# Shaping a minibinder against an ArsR-type protein

The target was an HTH arsR-type domain-containing protein from Actinomycetota, or possibly one domain of it. Its site was mostly helical, mixing hydrophobic side chains with charged ones.

Target sequence: MLERSRAEPARRFAALADPARLEIVTLLRDQPRCVCELRDDLGMASNLLSYHLRILREAGFVHGERRGRRIEYRLEPDALERITSDVAELAGVEVS

Starting minibinder, 94 residues: SFKRIKRVIRILERVAEKIKRKLKKGKLPNDEPHEEQIRALAKFFDTFLEFAARRARRKGAGGRYFDFKRRVRRAKALLARIKRLLRARRERDD

Here is the predicted structure of the unmutated complex.
């Protein structure tokens, strides 16, 4: 693990370049939610929800935690800060 | 919240305008990683604007919906310009 890639910010941008994934992030910003709650709120098939959650998870936006028989998702603590830094670095702009 | 959405839109517009200006002046690095980042940001910005407009509609924000709708149109034109500048740059060189 000795590589750095300029593609990492692009992958984070791409993870948020989907309306379903933006809705998931918005729901999780309010509070952690189990998979069943996300599925019901979004009206989404389970396999499609799993696909979107995997993309968000791999990009570092969310993580799942087992809570008994359920998996609860929550936003990573610094996910939004990280994307803000990506934007600032790309444009050389203050983002405050 | 709605205030935070408005703030994000303003930031993205400011960033996109700066990227456009730098592209026109030839002052952005012309390599594949930078182009990939700009394209990904443009797609995210476009998606976020549509998301914000839909949210404003759902909340019954009449005047605010009109404002968001106009911003979406303007931002989409800006993003289209950036995509054209990137394509033209790529076709001229590297």
């Amino acid at each position: 693990m000795l590589e750095r890639s300029r593609a990492e910010p692009a992958r984070r941008f791409a993870a948020l370049a989907d309306p379903a994934r933006l809705e998931i992030v918005t729901l999780l910003r309010d509070q952690p939610r189990c998979v069943c709650e996300l599925r019901d709120d979004l009206g989404m098939a389970s396999n499609l929800l799993s696909y979107h959650l995997r993309i968000l998870r791999e990009a570092g936006f969310v993580h799942g935690e087992r809570r008994g028989r359920r998996i609860e998702y929550r936003l990573e603590p610094d996910a939004l800060e990280r994307i803000t830094s990506d934007v600032a670095e790309l444009a050389g702009v203050e983002v405050s | 919240s709605f205030k935070r959405i408005k703030r994000v839109i303003r930031i993205l517009e400011r960033v996109a305008e700066k990227i456009k200006r730098k592209l026109k002046k030839g002052k952005l690095p012309n390599d594949e990683p930078h182009e990939e980042q700009i394209r990904a940001l443009a797609k995210f910005f476009d998606t976020f604007l549509e998301f914000a407009a839909r949210r404003a509609r759902r909340k019954g924000a009449g005047g605010r919906y009109f404002d968001f709708k106009r911003r979406v149109r303007r931002a989409k034109a800006l993003l289209a310009r950036i995509k054209r500048l990137l394509r033209a740059r790529r076709e001229r060189d590297d």

The binder's first helix lay against target residues V87, L90, A91 and the tail beyond them. Its second helix ran from the target's P9 and L90, past F13 and A17, to L22 and E23.

All structures and outcomes here were predicted from models of the complex, not measured. Each step made substitutions in the template, meaning the best binder design so far, and was compared with it.

## Step 1: L41T and R54I

On the binder's second helix, L41 rested against target residues F13 and L90, while R54 grazed the target's P19. The variant scored far below the template and could not be placed reliably on the target. Threonine, shorter and more polar than leucine, probably filled the hydrophobic space poorly, although R54I may have contributed.

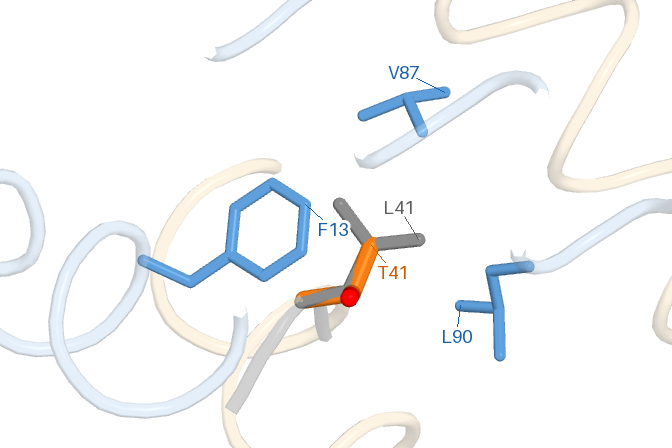
L41T beside target residues F13, V87 and L90, with the old side chain gray, the new one orange and the target's residues blue. The close-ups each come from a single predicted structure, whose polar contacts are dashed; the description keeps to bonds found in a majority of the models.

## Step 2: K22R and L41N

K22, on the binder's first helix, hydrogen-bonded to the backbone of target A91, and L41 touched target F13 and L90. The modelled interaction got much weaker, with no dependable binding arrangement. Asparagine was the likelier cause, since its amide is costly to bury without hydrogen-bond partners, whereas arginine preserved lysine's charge.

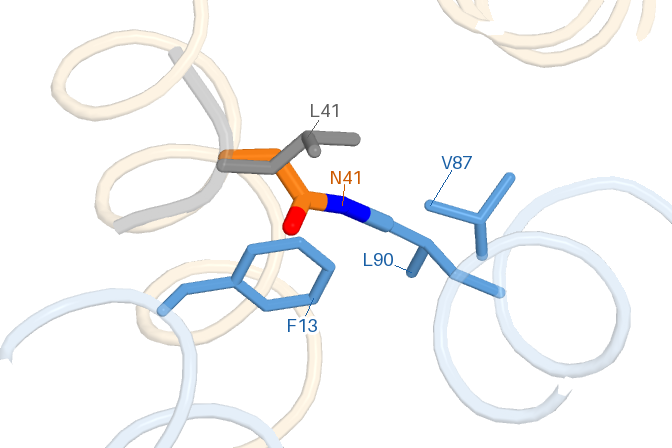
L41N with the target's F13, V87 and L90.

## Step 3: I11L and Q37L

The binder's I11 met target V95 from the first helix, and Q37 met target P9 and L90 from the second. This pair scored about level with the template, which was kept.

L11 touched target V87 instead, and L37 added target A10 and F13. Elsewhere, binder K18 took over K22's hydrogen bond, and I38 left target L90. Gains and losses may have cancelled.

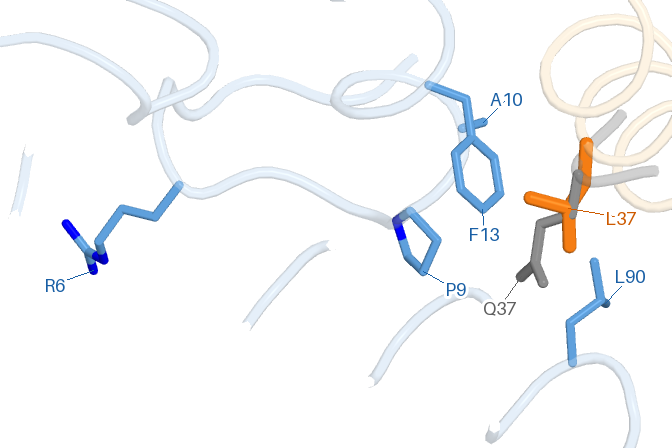
Q37L among target residues R6, P9, A10, F13 and L90.

## Step 4: I19V and Q37L

I19, in the binder's first helix, sat against target L90 and A91, and Q37 against target P9 and L90. Predicted binding was essentially unchanged, so the template stayed. The smaller V19 kept both partners, and L37 again reached target A10 and F13. Touching more of the target brought no evident benefit.

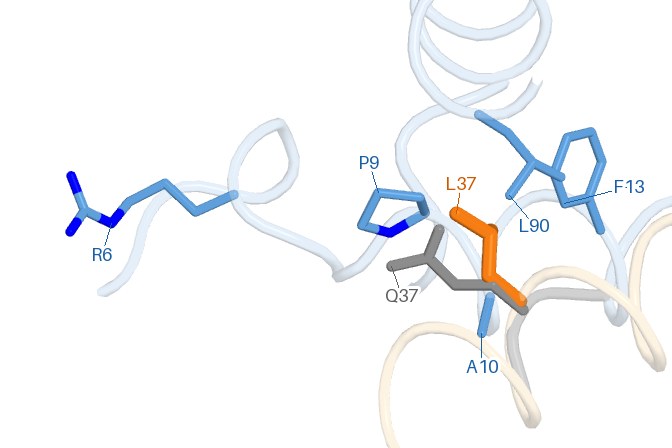
Q37L and the surrounding target residues R6, P9, A10, F13 and L90.

## Step 5: I11T and R55L

Binder I11 leaned on V95 in the target's tail, while R55, on the second helix, brushed target T26. The variant underperformed in silico. Neither new residue held a steady contact. Losing the hydrophobic contact with the tail could explain the decline, though the two substitutions were not tested separately.

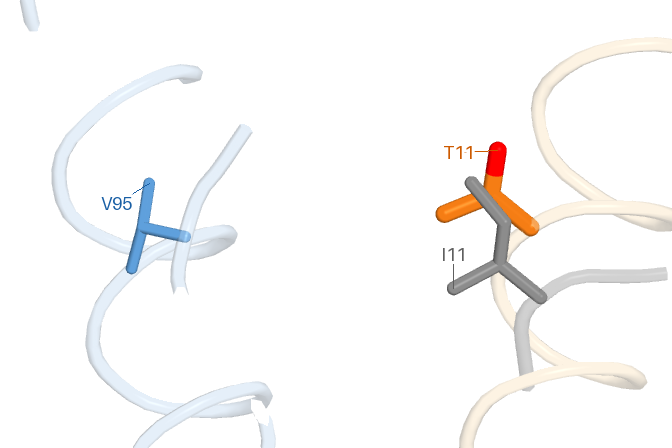
I11T near the target's V95.

## Step 6: Q37F and F44H

Along the binder's second helix, Q37 contacted target P9 and L90, and F44 lay against target F13 and L16. The result was expected to be a far weaker binder, and its position on the target was uncertain. Histidine is a smaller, more polar ring that plausibly suited this oily patch poorly. Phenylalanine at 37 may also have been too bulky.

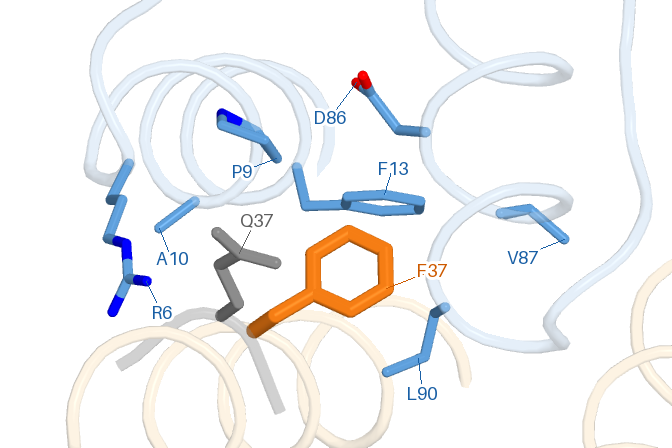
Q37F amid target residues including P9, F13, V87 and L90.

## Step 7: P33A and E50T

Neither P33 nor E50, both in the binder's second helix, had a steady contact with the target. The variant outperformed the template in silico and replaced it, carrying both substitutions forward.

A33 now touched target R6, while T50 had no lasting partner. Alanine favors helices and may have let the start of this one settle closer. Removing the negative charge at 50 could also have mattered.

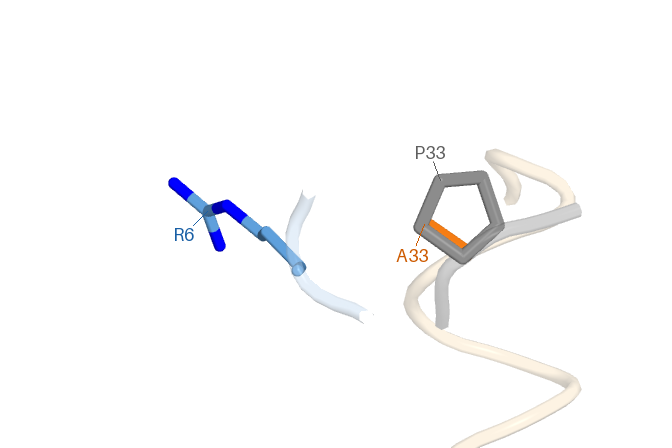
P33A next to the target's R6.

## Step 8: K18F and I19M

In the new template's first helix, K18 touched target V93 and I19 touched target A91. With both replaced, the modelled interaction got weaker. F18 reached target A91 and V93, but M19 had no steady partner, and binder V15 lost A91. The bulky ring may have disturbed how its neighbors fitted.

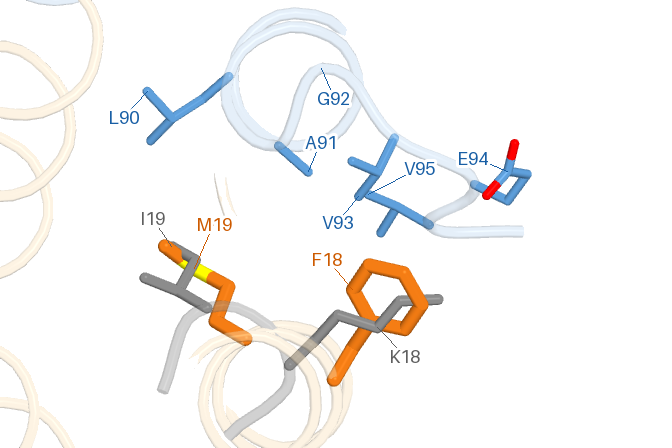
K18F and I19M along the target stretch from L90 to V95.

## Step 9: A40G and K43Y

The binder's second helix placed A40 against target A10 and F13, and K43 against target A17. This design scored far below the template, and no convincing complex emerged. Glycine removes alanine's methyl group and tends to loosen helices, which may have undermined a close fit. The tyrosine could also have crowded the target.

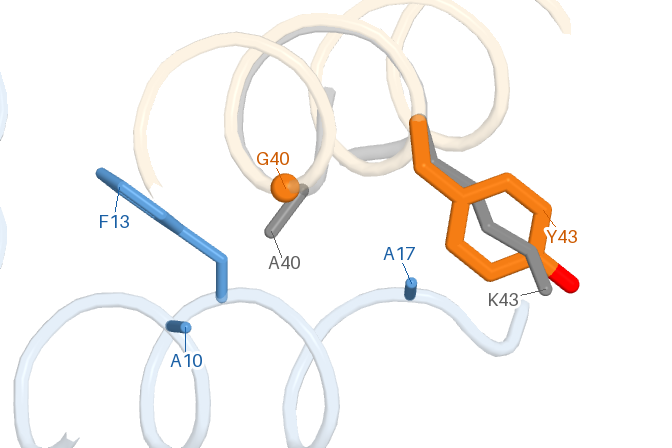
A40G and K43Y with target residues A10, F13 and A17.

## Step 10: H34Q and Q37W

Early in the binder's second helix, H34 touched target L90. Q37 contacted target R6, P9 and L90, and hydrogen-bonded to the R6 backbone. The variant was expected to be a weaker binder.

Q34 made no steady contact, W37 kept only L90, and binder I38 and L41 both lost that same leucine. Tryptophan was perhaps too large for a spot that had tolerated leucine.

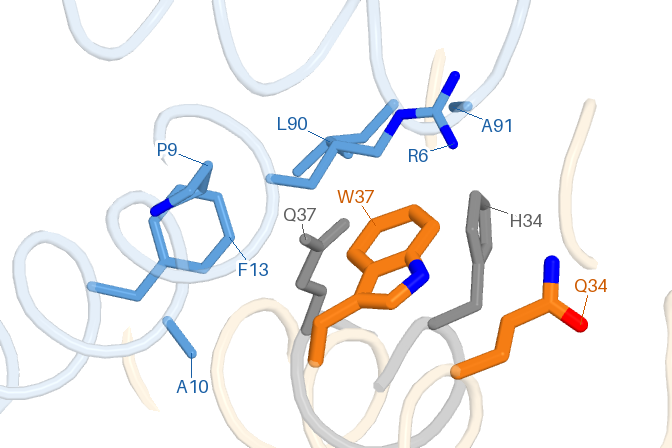
Q37W and H34Q near target residues including R6, P9, F13 and L90.

## Step 11: K22R and L28I

Binder K22 hydrogen-bonded to the backbone of target A91, while L28, in the loop after the first helix, had no steady contact. This variant scored above the template and took its place, with both substitutions retained.

R22 hydrogen-bonded to the backbone of target L90 and lay against A91 and G92, while I28 just grazed L90. Binder K18 gained target A91 and F44 gained target I83, although binder R4, V15 and H34 lost contacts. Arginine's broad tip may have suited the backbone carbonyls where the target helix ended, but the credit could not be separated from L28I.

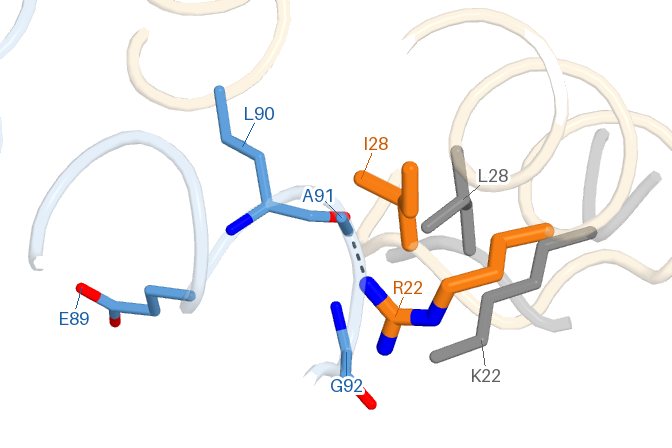
K22R and L28I beside target residues E89, L90, A91 and G92.

## Step 12: I38Q and F44I

On the binder's second helix, I38 touched target L90, and F44 nestled among target F13, L16 and I83. The variant underperformed heavily in silico, leaving no trustworthy placement. Isoleucine is hydrophobic but may have lacked the ring's reach, and glutamine put a polar group beside a leucine. Either could have been responsible.

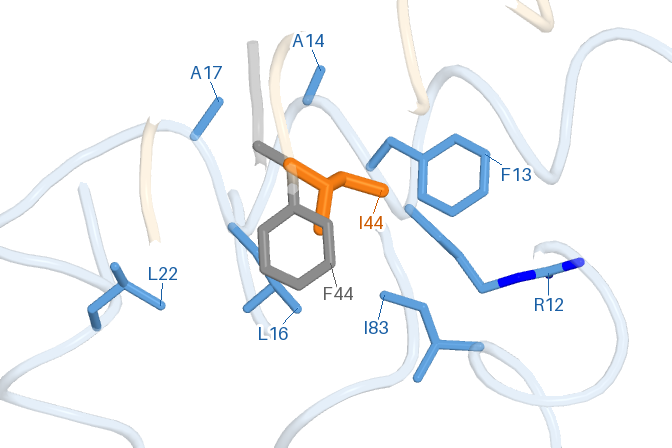
F44I, laid onto the earlier design's pose, with target residues including F13, L16, L22 and I83.

## Step 13: E36F and T47E

Binder E36 met target A10, and further along the second helix, T47 sat against target A17, D18 and P19. The modelled interaction became far weaker.

F36 still touched A10, but E47 kept only A17, and binder R22 lost its hydrogen bond. A longer, negatively charged side chain near the target's D18 may have been repelled, although an effect of F36 could not be excluded.

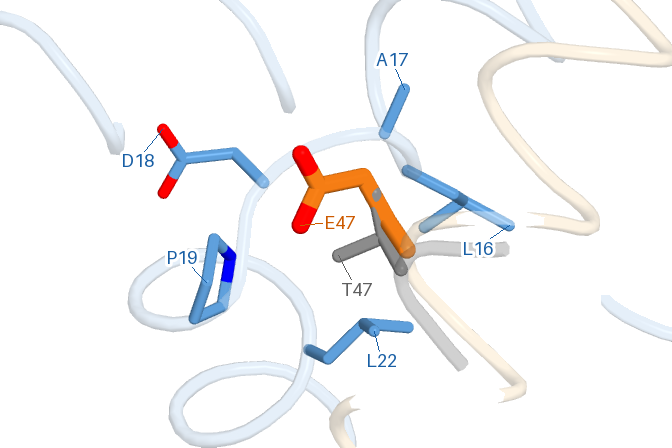
T47E facing target residues L16, A17, D18, P19 and L22.

## Step 14: I19M and F51T

The binder's I19 contacted target L90 and A91, while F51, on the second helix, covered target L22 and E23. The variant scored about the same as the template and was not adopted. M19 kept L90, T51 only skimmed target P19 and L22, and binder F44 picked up L22. The ring at 51 seemed dispensable here, perhaps because F44 partly compensated.

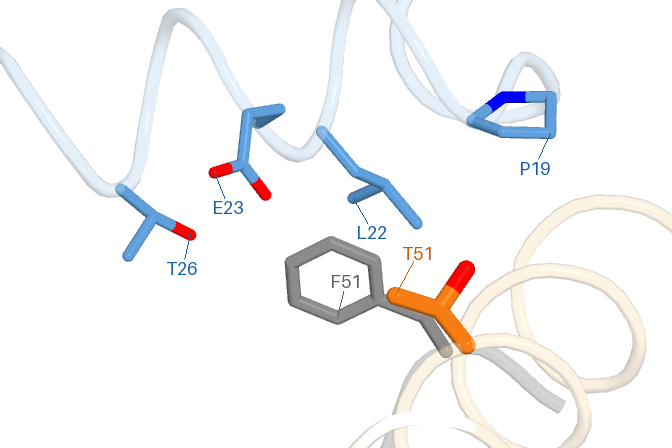
F51T with the target's P19, L22, E23 and T26.

## Step 15: L41K and F48Y

In this template's second helix, L41 lay against target F13 and V87, and F48 against target L22. The design was expected to be a much weaker binder, and no reliable arrangement was found. Burying lysine's charge was the probable problem, though tyrosine's hydroxyl may have added to it. Threonine and asparagine at 41 had accompanied similar drops.

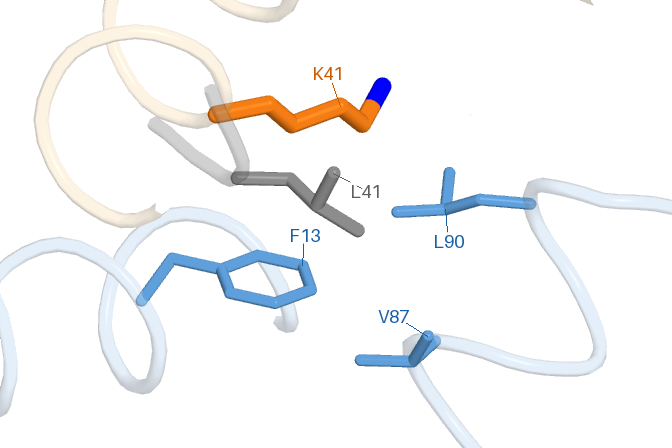
L41K beside target residues F13, V87 and L90.

## Step 16: H34D and F48M

From the binder's second helix, H34 now touched target R6, and F48 touched target L22. The variant scored below the template. M48 kept L22, but D34 formed no steady contact, despite carrying the opposite charge to R6. Binder K18 also lost target A91, and E36 lost target A10. One or both rings may have offered a better packing surface than their replacements.

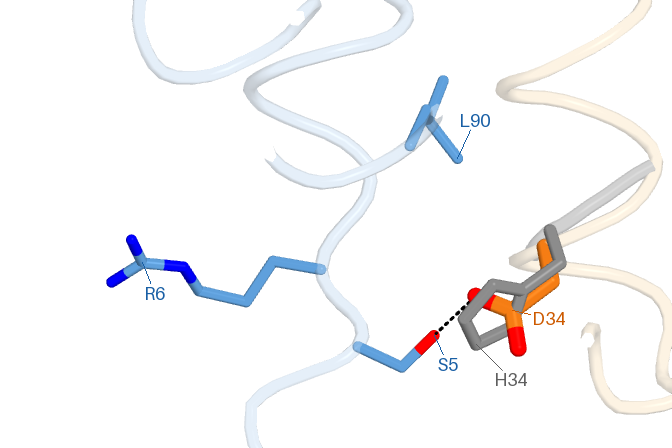
H34D near the target's S5, R6 and L90.

## The best design

The best design came from step 11 and carried K22R, L28I, P33A and E50T. It was expected to be a far stronger binder than the starting design, and its interface was predicted with confidence.

Final sequence: SFKRIKRVIRILERVAEKIKRRLKKGKIPNDEAHEEQIRALAKFFDTFLTFAARRARRKGAGGRYFDFKRRVRRAKALLARIKRLLRARRERDD

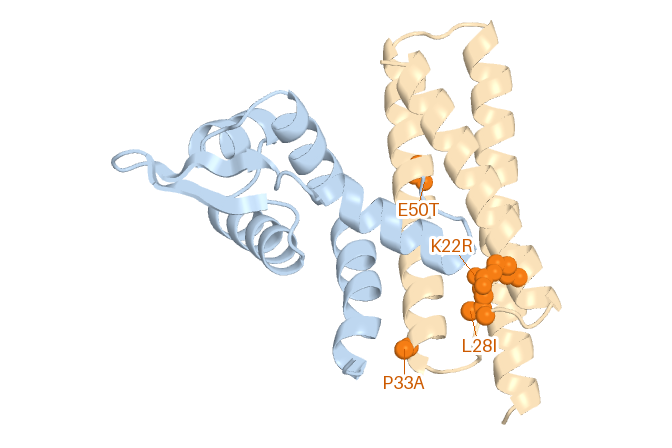
The final complex, with the target pale blue, the binder pale orange and the side chains that differ from the start as orange spheres.

## What this target wants from a binder

The predictions favored a hydrophobic center on the binder's second helix: a small alanine at 40, leucine at 41 and phenylalanine at 44, all gathered around target F13. Beside them, binder I38 met target L90, a compact, neutral T47 faced the target's A17 to P19, and F48 covered target L22. Because substitutions came in pairs, these individual preferences remained inferences.

The predicted gains came outside that center, from alanine at binder position 33 paired with threonine at 50, and from arginine at 22, reaching the target backbone, paired with isoleucine at 28. Leucine at 37, valine at 19 and threonine at 51 were tolerated in the combinations tried.

The models argued against polar or charged residues at binder position 41, smaller replacements for F44, glycine at 40, large aromatics at 37 and a negative charge at 47.